Designing a minibinder against a HAD family hydrolase

The target is a HAD family hydrolase from Myxococcia, possibly a single domain of it: MRSGDVALFDLDGTLLDCNSGALWVTTEWRSGRIRSLDAAWAAWWLGRYSLGLGAGLDQVFETAVARLSGSKEAELDTRTRAWFTARVQSRLRPGGERALAWHRGRGDRLVLATTSSLYAAQAAKEAFGLDDVICTRFEVVDGVFTGRISQPALGDAKAERVFEWAAREAIALARCTFYTDSATDLRLLAAVGHPVAVHPDRLLRREALRRGWPVVTW

The starting binder is: MRSFDEFKDAISEYARKLGLDPEELARIMYDSFGSIEDFDGLSSEEKFRRLMRYFFEARGMDELAEIFR

In silico complex, binder last:
């Protein structure tokens, strides 16, 4: 039974009680795949993000992806899936699990809308039984990363990607619920019929109060 | 208690090594930790690492704090 409604979920800080990017950086640093200085640099930008200071994060992401140039997509995919199972899957919030179950029981389409890479997003899709993902995609030619982002999904780019997806799928945004913890998603929250702030950062909490959007803790 | 300029000077060399803006980093951290007095006898790198650990620990980001151990 399918309702025709859609539930859109952010991943980090929303479905998960953590930032999967932080877990990835520390995992890669401990394994020796990134240098301590590069891990420190990435950590600072993640710390800035946790304060609601998202400006410049797109360039940081571009820099990180540039380092993938010449490496094989299949190797990153395999490593990301193993990592997700080992470090990330258990971080699903109990409230997130209940929300997924509730929407699934209604026959809603469950869609991940995340800044995370395709590889993390697919791992989440499989682990949580989701129907679709809207995520950051890296450019691949003949199975090899070029070092470029082909489809960004940070901030307003995420909103644009969801708008394009909804148009292709003939889905009215008025029938969409969107769950997120971050003010970086305000444009998408303002566009959907059922915005929900989950453990919001300070700016999103203020805006949710002003606009009358529900605020929940999962 | 350290002045903002003393605080910024303590972290600037290593912040620049990481490609970070020392002014922005100092502003964010000084508001949180300007009263920390345990810098005496530490190299610039040791000061930076301690401050970054404190920053991330205070925010519950223990995984990231580990990088600065």
């Amino acid at each position: 039974m399918r309702s025709g409604d859609v539930a859109l979920f952010d991943l980090d800080g929303t479905l998960l009680d953590c930032n999967s990017g932080a877990l990835w950086v520390t995992t890669e640093w401990r394994s020796g795949r990134i240098r301590s200085l590069d891990a420190a640099w990435a950590a600072w930008w993640l710390g800035r993000y946790s304060l609601g200071l998202g400006a410049g994060l797109d360039q940081v992401f571009e820099t990180a992806v540039a380092r993938l140039s010449g490496s094989k997509e299949a190797e990153l995919d395999t490593r990301t899936r193993a990592w997700f199972t080992a470090r990330v899957q258990s971080r699903l919030r109990p409230g997130g699990e209940r929300a997924l179950a509730w929407h699934r029981g209604r026959g809603d389409r469950l869609v991940l809308a995340t800044t995370s890479s395709l590889y993390a997003a697919q791992a989440a899709k499989e682990a949580f039984g989701l129907d679709d993902v809207i995520c950051t995609r890296f450019e691949v030619v003949d199975g090899v990363f070029t070092g470029r982002i082909s489809q960004p999904a940070l901030g307003d780019a995420k909103a644009e990607r969801v708008f394009e997806w909804a148009a292709r799928e003939a889905i009215a945004l008025a029938r969409c619920t969107f769950y997120t913890d971050s003010a970086t998603d305000l444009r998408l929250l303002a566009a959907v019929g059922h915005p929900v702030a989950v453990h919001p950062d300070r700016l999103l909490r203020r805006e949710a109060l002003r606009r009358g959007w529900p605020v929940v803790t999962w | 208690m350290r002045s903002f300029d003393e605080f910024k000077d303590a972290i600037s060399e290593y912040a620049r090594k990481l490609g970070l803006d020392p002014e922005e980093l100092a502003r964010i951290m000084y508001d949180s930790f300007g009263s920390i007095e345990d810098f005496d006898g530490l190299s610039s790198e040791e000061k930076f690492r301690r401050l970054m650990r404190y920053f991330f620990e205070a925010r519950g980001m223990d995984e990231l704090a580990e990088i600065f151990r």

All structures and outcomes below are computed predictions, plausible but unconfirmed by experiment.

What does Met52Ile + Phe55Gln + Glu63His do to the starting binder? Met52 and Phe55 rest on the target's Trp44, Phe55 also covers its Gly47 and Leu51, and Glu63 touches its Leu23 and forms a salt bridge with its Arg91. The calculation strongly disfavors this candidate, so the starting binder remains the incumbent, the design to beat. No reliable bound arrangement emerges. Losing either the aromatic ring or the charge pair could be responsible.

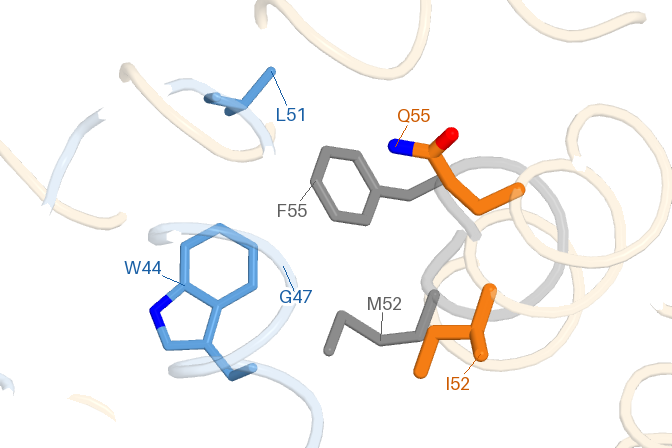
Phe55Gln and Met52Ile are overlaid on the incumbent's pose near target Trp44, Gly47 and Leu51, with old side chains gray, new ones orange and target residues blue. Here and below, any dashes link polar atoms that lie close in one sampled model; the discussion ignores those that don't recur across predictions.

How does Leu18Phe + Leu64Glu + Glu66Ser fare? Leu18 touches target Leu37 and Ala40, Leu64 sits among target Ala22, Ala43 and Leu46, and Glu66 grazes target Trp29 and Arg30. The swaps are predicted to be very harmful. The binder cannot be placed with confidence, plausibly because a charge at position 64 would have to shed water against a nonpolar patch, though the other swaps may contribute.

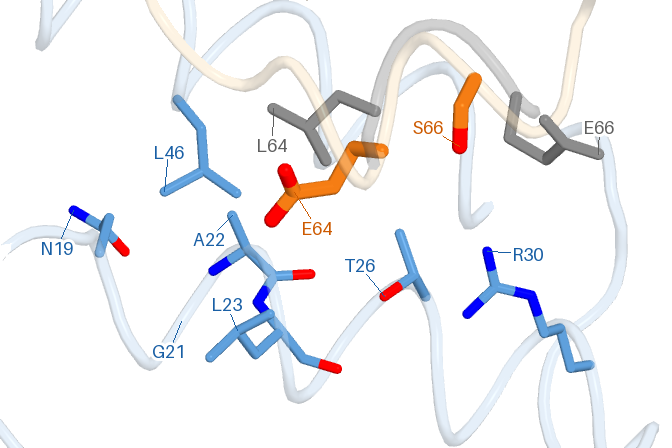
Leu64Glu and Glu66Ser are overlaid on the incumbent's pose near target Ala22, Arg30 and Leu46.

What about Phe55Ala + Arg59Pro + Met61Gln? Phe55 covers target Trp44, Gly47 and Leu51, Arg59 hydrogen-bonds to target Ser50 and leans on neighboring Leu51, and Met61 touches the same serine. This candidate is a far poorer predicted binder. It has no dependable pose. Alanine removes the ring and proline may distort the binder's third helix, so either could undo the fit.

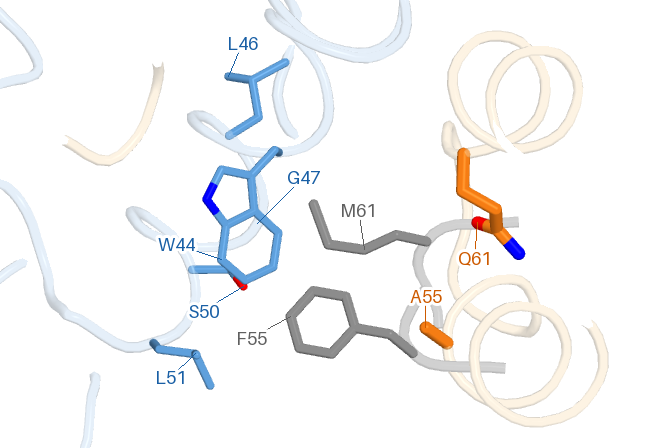
Phe55Ala and Met61Gln are overlaid on the incumbent's pose near target Trp44, Ser50 and Leu51.

What follows from Leu20Phe + Met61Leu + Glu63Asp? The loop residues Leu20 and Met61 touch target Trp44 and Ser50, respectively, while Glu63 meets target Leu23 and Arg91. The combination is predicted to destabilize the complex greatly. Phe20 adds target Trp41, but Leu61 and Asp63 only skim the surface, and binder Leu18 leaves target Ala40. The salt bridge also disappears, perhaps because aspartate is too short, and that may explain part of the decline.

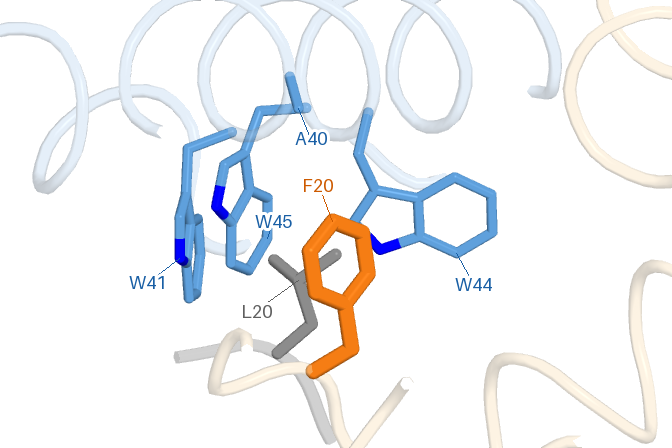
Leu20Phe is shown with target Ala40, Trp41, Trp44 and Trp45.

What does Phe55Tyr do alone? The original ring lies across target Trp44, Gly47 and Leu51. The swap is heavily disfavored by the calculation. One added hydroxyl is enough to leave the binder without a credible placement, which suggests a snug, nonpolar site with no room or hydrogen-bond partner for it.

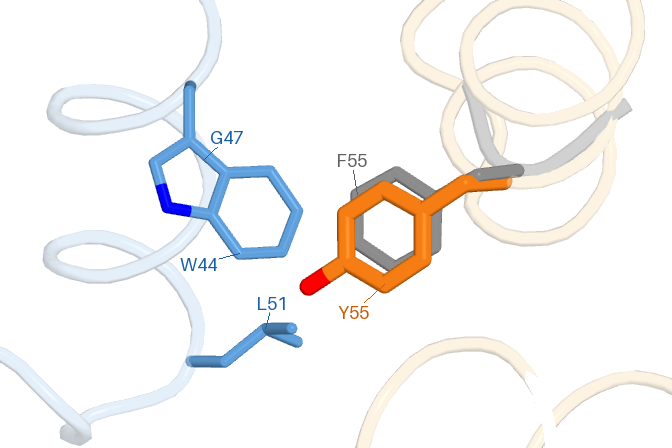
Phe55Tyr is shown with target Trp44, Gly47 and Leu51.

And Phe56Leu, one position along the third helix? Phe56 contacts target Ala43 and Gly47. This swap is predicted to be helpful, and the candidate becomes the incumbent. Leu56 keeps only the alanine contact. Binder Met61 shifts from target Ser50 to Leu46, binder Leu64 gains target Val25, and binder Ile67 loses target Thr26. A smaller nonpolar side chain may let its neighbors settle more comfortably.

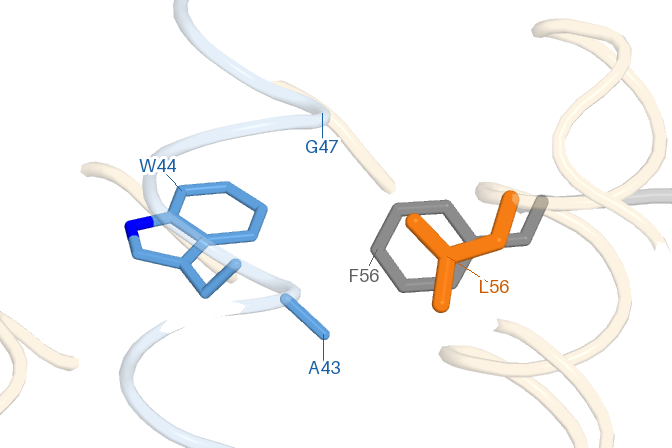
Phe56Leu is shown with target Ala43, Trp44 and Gly47.

How does the binder respond to Phe4Leu + Leu20Glu + Leu51Ala? Its Phe4 and Leu51 have no consistent contact with the target, while its Leu20 now touches target Trp41 and Trp44. The result is a better predicted binder, and all three swaps carry forward. Glu20 lies against target Trp44, hydrogen-bonds to it and forms a salt bridge with target Arg48. Binder Leu18 trades target Leu37 for Trp41, Trp44 and a backbone hydrogen bond to Trp45, while binder Glu24 and Leu64 lose packing against target Arg48 and Leu46, respectively. The new polar bonds probably help, although no swap is tested alone.

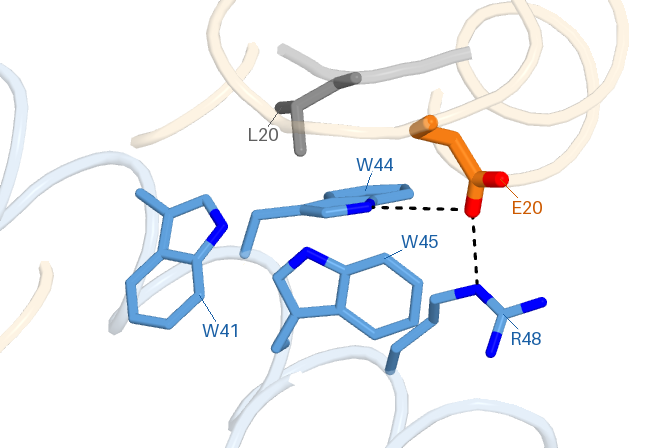
Leu20Glu is shown with target Trp41, Trp44, Trp45 and Arg48.

What comes of Glu20Asn + Ile28Leu + Phe55Asn + Phe68Pro? Glu20 and Ile28 both meet target Trp44 and Arg48, Ile28 also reaches target Leu53, Phe55 lies over target Gly47 and its neighbors, and Phe68 covers target Ala40 and Ala43. The set is predicted to be severely harmful. No convincing complex forms, likely reflecting some mix of lost aromatic packing, lost charge and proline in a helix.

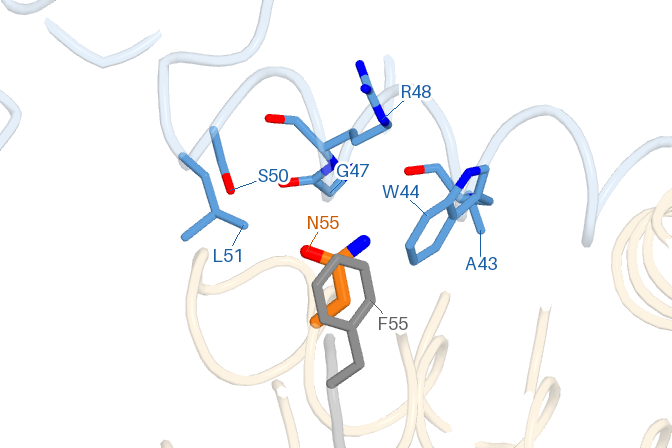
Phe55Asn is overlaid on the incumbent's pose near target Trp44, Gly47 and Leu51.

Where does Phe55Trp + Leu56Gln + Glu66Asp lead? Phe55 spans target Trp44, Gly47 and Leu51, Leu56 rests on target Ala43, and Glu66 brushes target Arg30. The calculation disfavors this candidate by a wide margin. Its position on the target is uncertain. Tryptophan may be too bulky for the phenylalanine's site, and glutamine too polar to face an alanine.

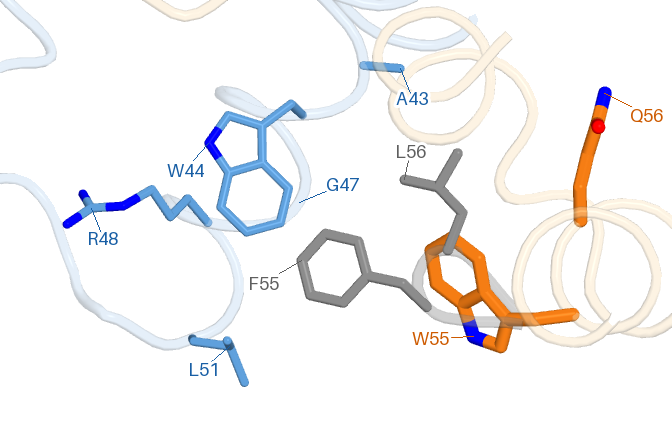
Phe55Trp and Leu56Gln are overlaid on the incumbent's pose near target Ala43, Trp44 and Leu51.

What is the effect of Arg59Lys + Leu64Met + Glu66Met? Arg59 hydrogen-bonds to target Ser50, including its backbone, and touches target Leu51. Leu64 contacts target Ala22, Val25 and Ala43, and Glu66 just reaches target Arg30. This is a poorer predicted binder, so the incumbent stays. Met64 adds target Leu46 and Met66 remains peripheral, but Lys59 keeps only the leucine contact. The lost hydrogen bonds, for which arginine's broad tip is well shaped, may outweigh the added packing.

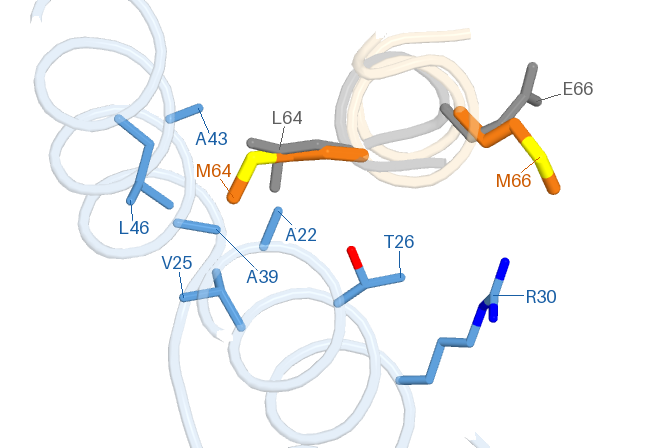
Leu64Met and Glu66Met are shown with target Ala22, Val25, Arg30, Ala43 and Leu46.

How does Leu56Glu fare by itself? The leucine sits against target Ala43. The swap is predicted to destabilize the complex severely. The binder no longer docks reliably, probably because alanine's methyl group offers nothing to compensate for burying a charge.

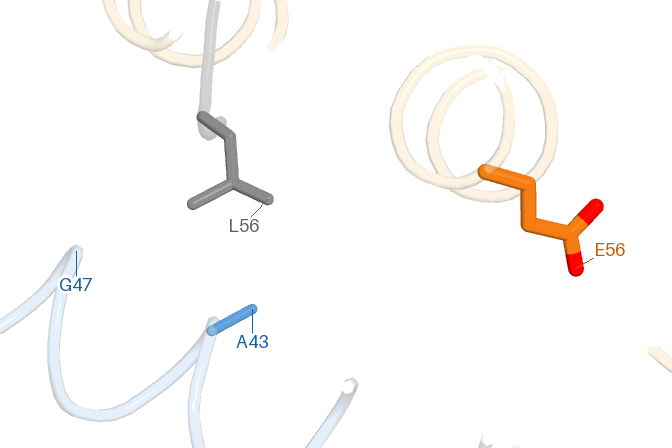
Leu56Glu is overlaid on the incumbent's pose near target Ala43 and Gly47.

What about Glu20Asp + Leu64Phe + Glu66Ser? Glu20 bonds with target Trp44 and Arg48, Leu64 nestles among target Ala22, Val25 and Ala43, and Glu66 skims target Arg30. The candidate is a much poorer predicted binder. With no trustworthy pose, contacts cannot identify the cause, but a rigid ring at 64 may crowd its site, and aspartate may fall short of glutamate's partners.

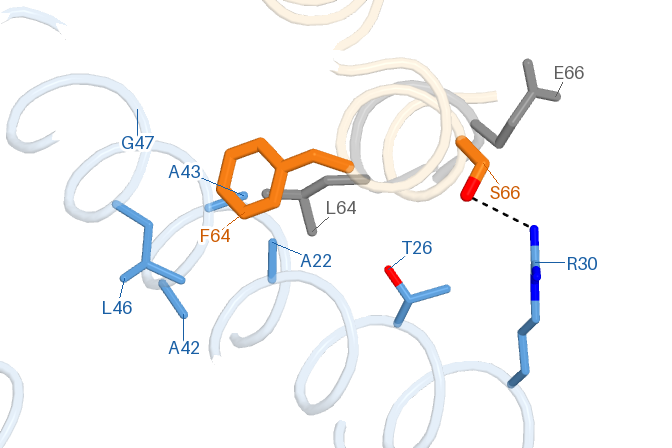
Leu64Phe and Glu66Ser are overlaid on the incumbent's pose near target Ala22, Arg30 and Ala43.

What does Met29Leu change? Met29, in the binder's second helix, touches target Trp44. The swap is predicted to be harmless but brings no clear gain, and it is not kept. Leu29 holds the same contact, while binder Met52 loses one with target Ala43. Either nonpolar side chain seems adequate here.

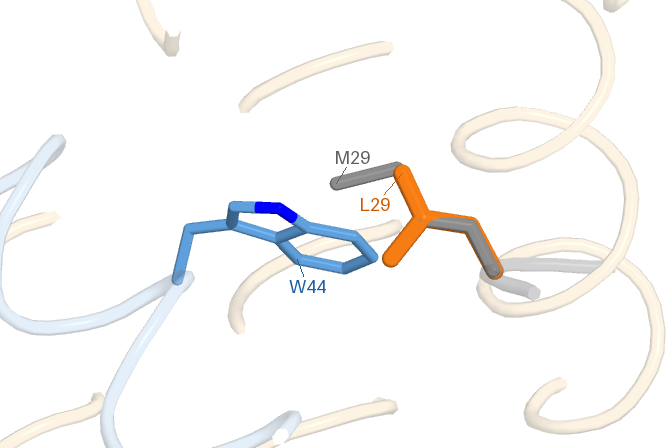
Met29Leu is shown with target Trp44.

How does Leu18Gly + Leu56Phe + Arg59Gln compare? Leu18 touches target Ala40, Trp41 and Trp44 and has a backbone hydrogen bond to target Trp45. Leu56 meets target Ala43, and Arg59 engages target Ser50 and Leu51. The calculation strongly disfavors the trio. No well-defined complex results. Restoring Phe56 reverses an earlier gain, while glycine removes a packing side chain and glutamine may not reproduce arginine's hydrogen bonds.

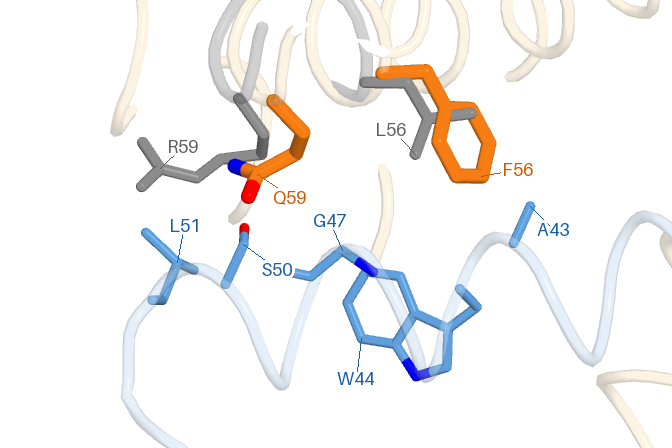
Arg59Gln and Leu56Phe are overlaid on the incumbent's pose near target Ala43, Ser50 and Leu51.

What happens with Ser12Ala + Glu20Tyr + Leu25Met + Met61Leu? Ser12 has no lasting target contact, Glu20 bonds with target Trp44 and Arg48, Leu25 touches that tryptophan, and Met61 now lies against target Asn19, Leu46 and Gly47. The swaps are predicted to stabilize the complex, and the candidate becomes the incumbent. Tyr20 lies against target Trp44, Trp45 and Arg48 and hydrogen-bonds to the arginine. Met25 keeps its tryptophan contact, while Leu61 makes only glancing ones. Binder Leu18 regains target Leu37 but gives up Trp44 and Trp45, and binder Leu64 recovers target Leu46. Tyrosine's pairing of ring and hydroxyl may explain the gain, but its share cannot be separated from the others.

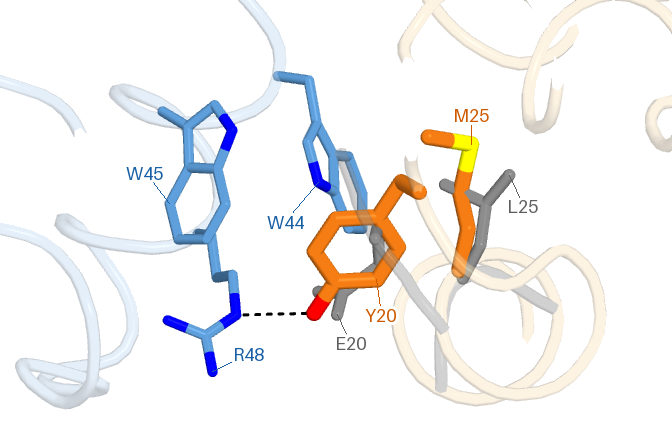
Glu20Tyr and Leu25Met are shown with target Trp44, Trp45 and Arg48.

This incumbent is the best design overall and a far better predicted binder than the start, with a confidently modelled interface. It carries Phe4Leu + Ser12Ala + Leu20Tyr + Leu25Met + Leu51Ala + Phe56Leu + Met61Leu, and its sequence is: MRSLDEFKDAIAEYARKLGYDPEEMARIMYDSFGSIEDFDGLSSEEKFRRAMRYFLEARGLDELAEIFR

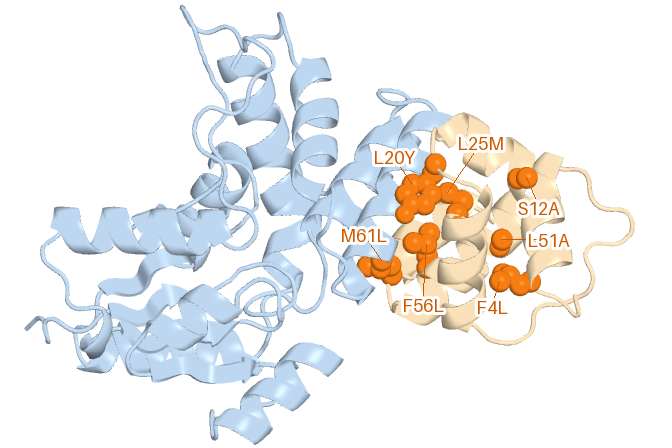
The whole final complex is shown with the target pale blue, the binder pale orange and side chains that differ from the start as orange spheres.

The predictions favor a nonpolar binder face with a few well-placed polar groups. Binder Met25, Ile28, Met29, Met52 and Phe55 gather around target Trp44, while Leu18, Leu56, Leu64, Ile67 and Phe68 cover the adjoining alanine-rich surface. Single swaps give the clearest guidance: phenylalanine over tyrosine at 55, leucine over phenylalanine or glutamate at 56, and either methionine or leucine at 29.

Combined swaps suggest, less firmly, leucine at 18 and 64, arginine at 59 for target Ser50, and glutamate at 63 for target Arg91. At 20, the favored candidates have a side chain that both lies against target Trp44 and bonds to target Arg48, as glutamate and tyrosine do. The predictions argue against putting charge on the nonpolar patch, shortening the polar side chains that bond to the target, or placing proline in the contacting helices, and every candidate that replaces Phe55 is strongly disfavored.